Interviewer: The target is a cupin from Gammaproteobacteria.

Its sequence: MSIFHPERLPDLELVGYLHRWCVIPRSRGKNQYLHHILSGDEPVFHDHPWDFRSLILSGGYTEMTPEGPVERNPGDVYDKTATDLHYIATVKPDTWTMIFTGPTIRDWGFQIDGQWIAHEAYENRPLTAITRNGYDHDSM

The starting nanobody, numbered sequentially like the target: QVQLVESGGALVQPGGSLRLSCAASGFSLSLSYVRWYRQAPGKEREWVAGMSMVLGKKSYEDSVKGRFTISRDDARNTVYLQMNSLKPEDTAVYYCNVVSEEEYWGQGTQVTVSS

All structures and binding effects here are predicted, not measured.

What does S52T/S100T do to the nanobody?

Designer: The modelled interaction gets weaker. In the parent, meaning the best design so far, binder Ser52 hydrogen-bonds to the backbone of target Leu57, while binder Ser100 only grazes the target. Threonine's extra methyl might crowd either site, but the mutant cannot be placed reliably, so the cause is uncertain.

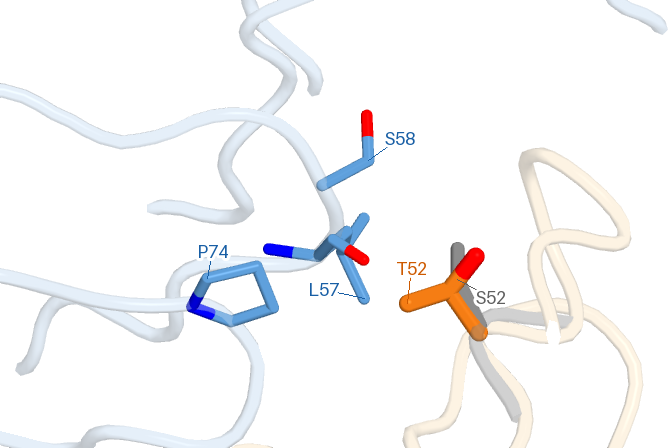
S52T is overlaid on the parent's pose near target Leu57, Ser58 and Pro74, with the old side chain gray, the new one orange and target residues blue. Here and below, any dashes link polar atoms that lie close in one sampled model; some don't hold up in repeat predictions, and the text doesn't count them.

Interviewer: How about Y33W/E101T?

Designer: It is disfavored by the calculation. Binder Tyr33 rests against target Leu57, Pro74 and Gly75, and binder Glu101 hydrogen-bonds to target Gln32. Tryptophan may be too bulky, or threonine too short to keep that bond. No dependable structure emerges to settle it.

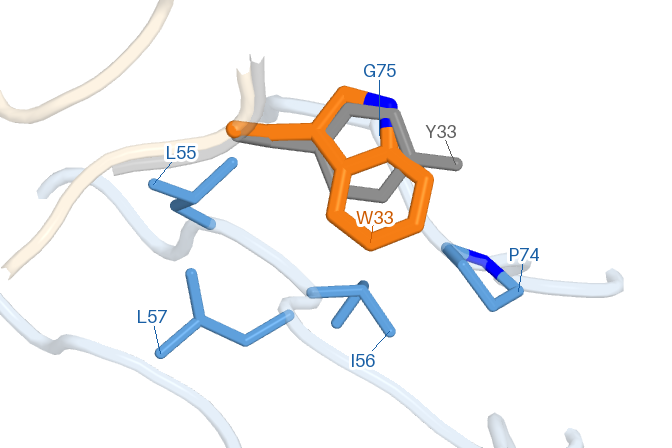
Y33W is overlaid on the parent's pose beside target Leu57, Pro74 and Gly75.

Interviewer: And L55F, in CDR2?

Designer: That design is expected to be a weaker binder. Binder Leu55 lies against target Trp96. A rigid ring may fit there less well than leucine, although the mutant's placement is unclear.

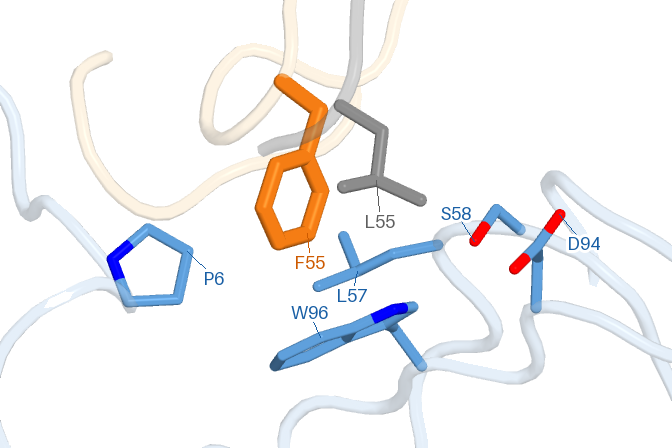
L55F is shown with target Ser58, Asp94 and Trp96.

Interviewer: What happens with V54E/K57R?

Designer: The calculation disfavors it, so the starting design remains the parent. Binder Val54 touches target Leu57, and binder Lys57 forms a salt bridge with target Asp94. Arginine keeps the positive charge, whereas glutamate brings a charge to a hydrophobic contact. That makes glutamate my suspect, but the mutations come together and yield no trustworthy pose.

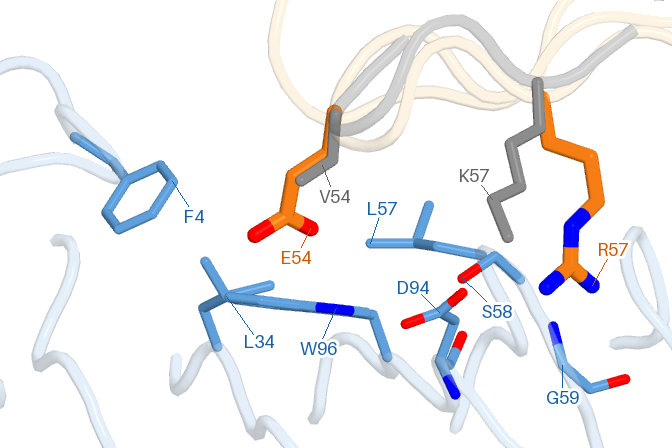
V54E/K57R is overlaid on the parent's pose near target Leu57, Asp94 and Trp96.

Interviewer: What about S100Y, in CDR3?

Designer: The modelled interaction gets stronger, and this becomes the parent. Where serine hardly reached the target, binder Tyr100 lays its ring against target Met98 and Phe100 and hydrogen-bonds to target Gln32. Tyrosine seems to suit a hydrophobic patch with a polar edge. Elsewhere, binder Leu55 gains contact with target Asp94.

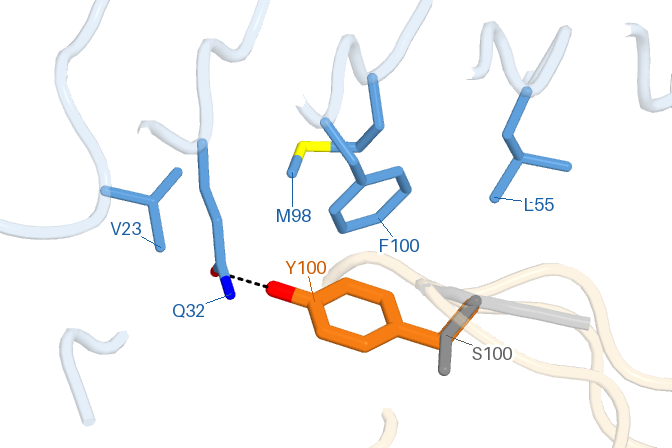
S100Y is shown with target Gln32, Met98 and Phe100.

Interviewer: On that parent, what does V54F do?

Designer: It is strongly disfavored. Binder Val54 now sits against target Leu57 and Trp96, and with phenylalanine no convincing complex is predicted. An aromatic ring is chemically reasonable beside those residues, so the contacts alone do not explain the result.

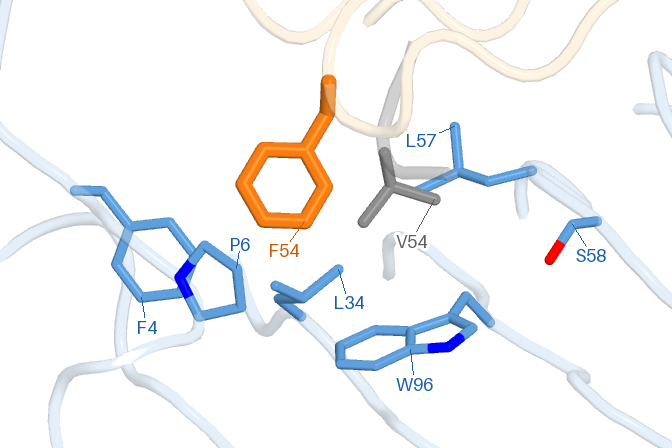
V54F is shown with target Phe4, Leu57 and Trp96.

Interviewer: And L31V/Y33F, in CDR1?

Designer: This is expected to be a much weaker binder. Binder Leu31 reaches a hydrophobic cluster of target Phe4, Val23, Leu34 and Met98, which the shorter valine may miss. Binder Tyr33 loses its hydroxyl at the same time. The new arrangement is unresolved, and the two effects cannot be separated.

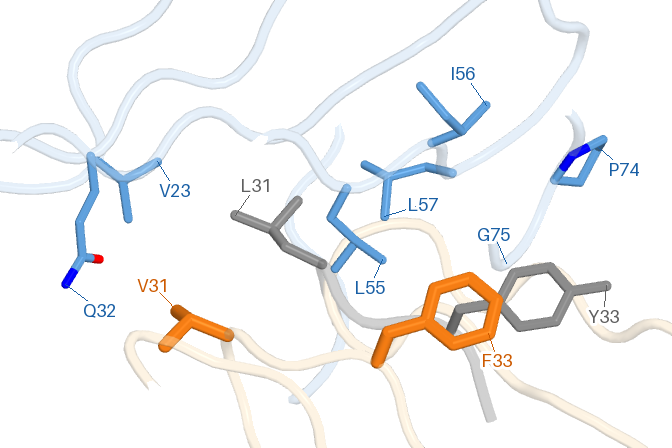
L31V/Y33F is shown with target Val23, Leu57, Pro74 and Gly75.

Interviewer: How does S52N fare?

Designer: The modelled interaction gets far weaker. Asparagine can form hydrogen bonds, but it is longer than serine and may not fit where binder Ser52 meets the backbone of target Leu57. Without a reliable pose, that remains an inference.

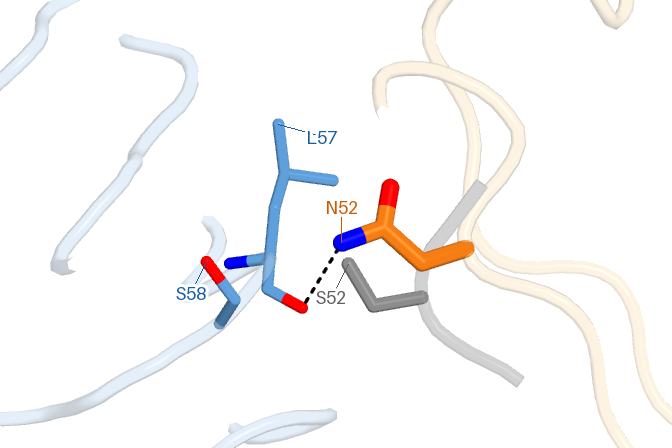
S52N is shown with target Leu57 and Ser58.

Interviewer: What about L31Y/E101Y?

Designer: The calculation heavily disfavors it. One tyrosine replaces binder Leu31 in the hydrophobic cluster. The other replaces binder Glu101, which touches target Phe100 and has a backbone hydrogen bond to target Arg53. Either ring might be too large, but the prediction cannot locate them with confidence.

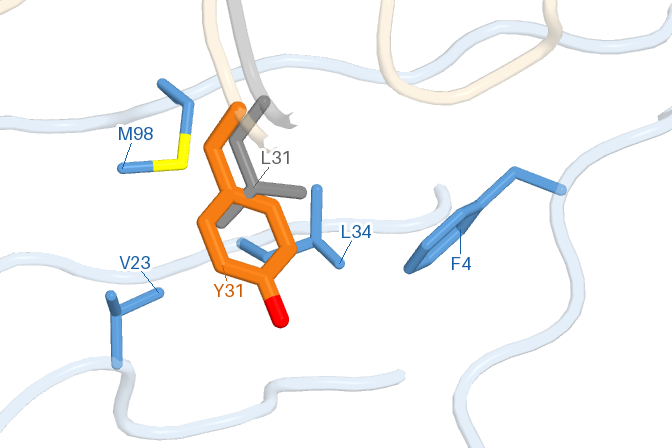
L31Y is shown with target Phe4, Val23, Leu34 and Met98.

Interviewer: And Y33V?

Designer: A much weaker binder is expected, so the parent still carries only S100Y. Valine probably cannot cover the surface that the tyrosine ring spans across target Leu57, Pro74 and Gly75, though its own contacts are uncertain.

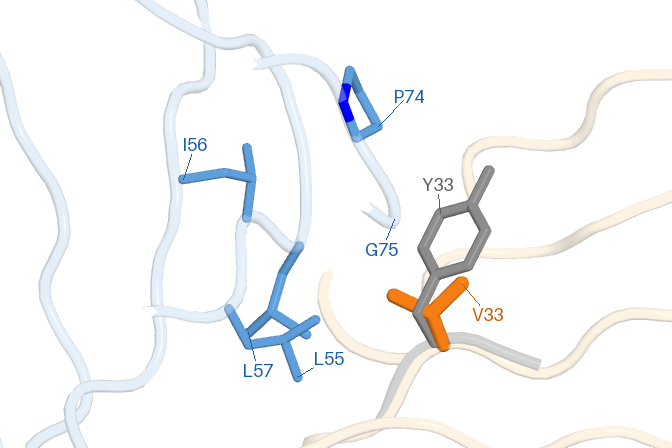
Y33V is overlaid on the parent's pose near target Leu57, Pro74 and Gly75.

Interviewer: What does Y33F/V54F do?

Designer: It is favored by the calculation, and both mutations are carried forward. Binder Phe33 keeps target Leu57 and Gly75 as neighbors and trades target Pro74 for Leu55. Binder Phe54 retains target Leu57 and Trp96 and adds Phe4 and Ser58. Nearby, binder Leu55 moves from target Asp94 to Ser58, binder Leu31 loses target Phe4, and binder Ser52 loses its hydrogen bond.

On the same parent, V54F alone is strongly disfavored, as is Y33F with L31V. Both rings touch target Leu57, so perhaps removing the hydroxyl lets the binder settle in a way that makes room for its Phe54.

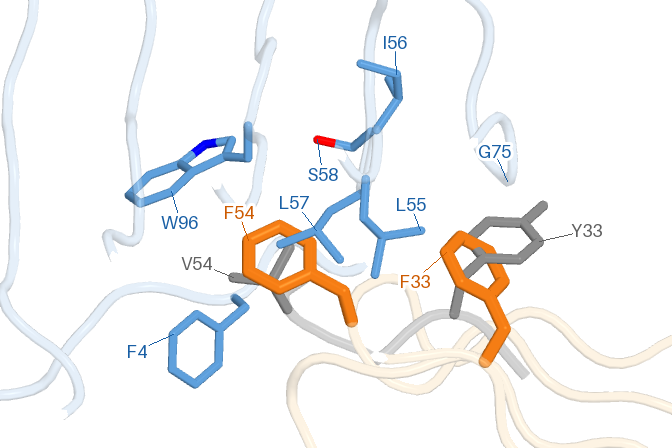
Y33F/V54F is shown with target Phe4, Leu55, Leu57 and Trp96.

Interviewer: How about E103D?

Designer: This design is expected to be a stronger binder and becomes the parent. Binder Glu103 has no lasting contact with the target, whereas Asp103 forms a salt bridge with target Arg53, replacing one from binder Glu102. Binder Tyr100 also gains a backbone hydrogen bond to that arginine, and binder Val99 gains contact with target Val77. The shorter acid may let CDR3 sit closer.

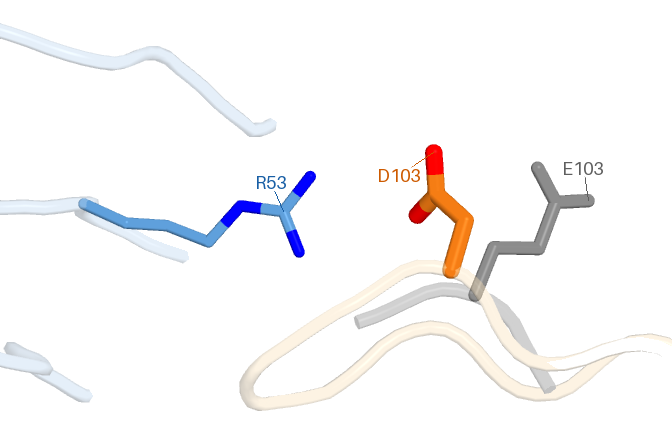
E103D is shown with target Arg53.

Interviewer: What happens with Y100M?

Designer: The modelled interaction gets much weaker. Methionine keeps the backbone bond to target Arg53 and the contact with target Phe100, but loses target Gln32 and Met98. Binder Glu101 also loses its hydrogen bonds to target Gln32 and Arg53. This suggests that tyrosine both fills the site and steadies its neighbor.

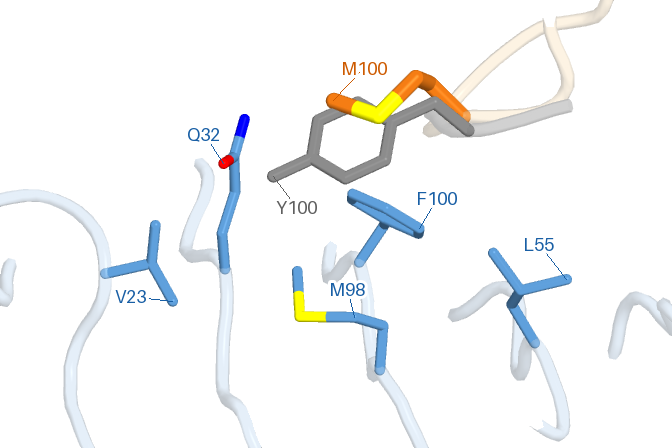
Y100M is shown with target Gln32, Met98 and Phe100.

Interviewer: And F54N/Y100S?

Designer: It is disfavored by a wide margin. Small polar side chains replace two rings, one facing target Phe4, Leu57 and Trp96, the other target Met98 and Phe100. No clear binding mode remains, plausibly because both hydrophobic patches lose their cover.

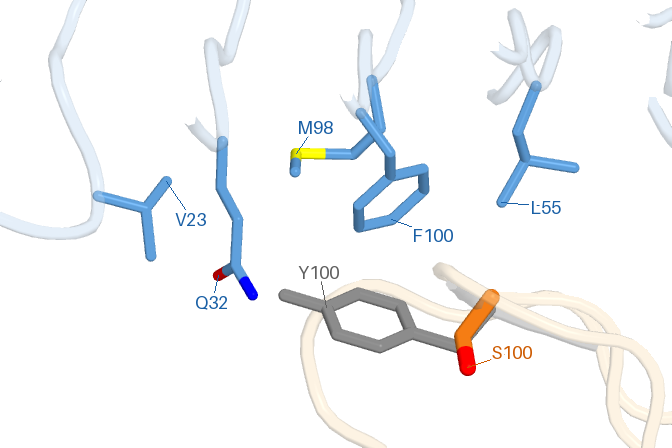
Y100S is shown with target Gln32, Met98 and Phe100.

Interviewer: What about Y100F/E101W?

Designer: That is expected to be a far weaker binder. In the parent, binder Tyr100 and Glu101 both hydrogen-bond to target Gln32. The mutations remove the hydroxyl and carboxylate and add a bulky indole. Lost bonds or crowding could be responsible, but the modelled complex is too uncertain to say.

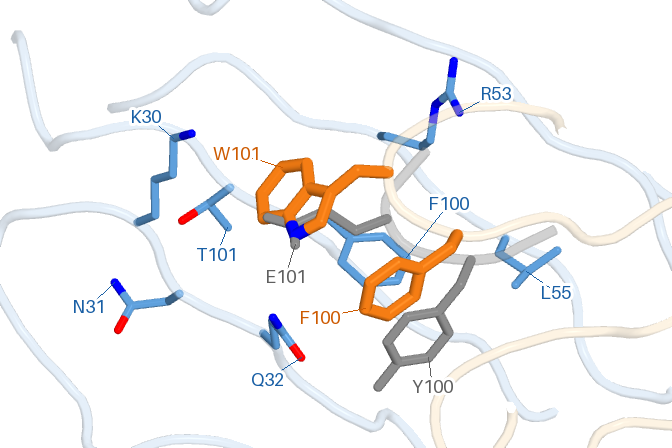
Y100F/E101W is shown with target Gln32, Arg53 and Phe100.

Interviewer: Which design comes out best overall?

Designer: The one carrying Y33F/V54F/S100Y/E103D. It is expected to be a much stronger binder than the start, and its interface is predicted with confidence.

Its sequence: QVQLVESGGALVQPGGSLRLSCAASGFSLSLSFVRWYRQAPGKEREWVAGMSMFLGKKSYEDSVKGRFTISRDDARNTVYLQMNSLKPEDTAVYYCNVVYEEDYWGQGTQVTVSS

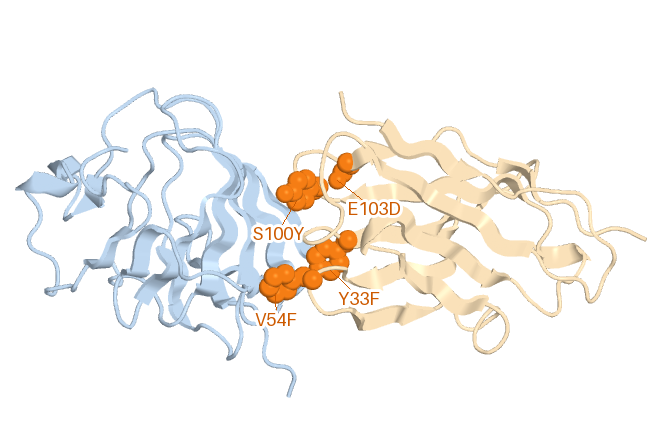
The final complex shows the target in pale blue and the binder in pale orange, with side chains that differ from the start as orange spheres.

Interviewer: What does this target want from a binder?

Designer: The predictions favor aromatic rings over its hydrophobic strands, with polar partners for target Gln32 and Arg53. In CDR3, that means binder Tyr100 covering target Met98 and Phe100, binder Glu101 joining it in bonding to target Gln32, and binder Asp103 pairing with target Arg53. Around target Leu57, they favor phenylalanines at binder positions 33 and 54, introduced together. Binder Leu31, Leu55 and Val99 supply the surrounding aliphatic contacts.

In the backgrounds tried, the predictions disfavor valine at binder position 33, asparagine at 52, phenylalanine at 55, and methionine or serine at 100. Designs with a polar residue at 54, or a replacement at 31 or 101, also fare worse, though each carries a second mutation. Context matters as well: binder Phe54 is disfavored alongside Tyr33 but favored when paired with Phe33.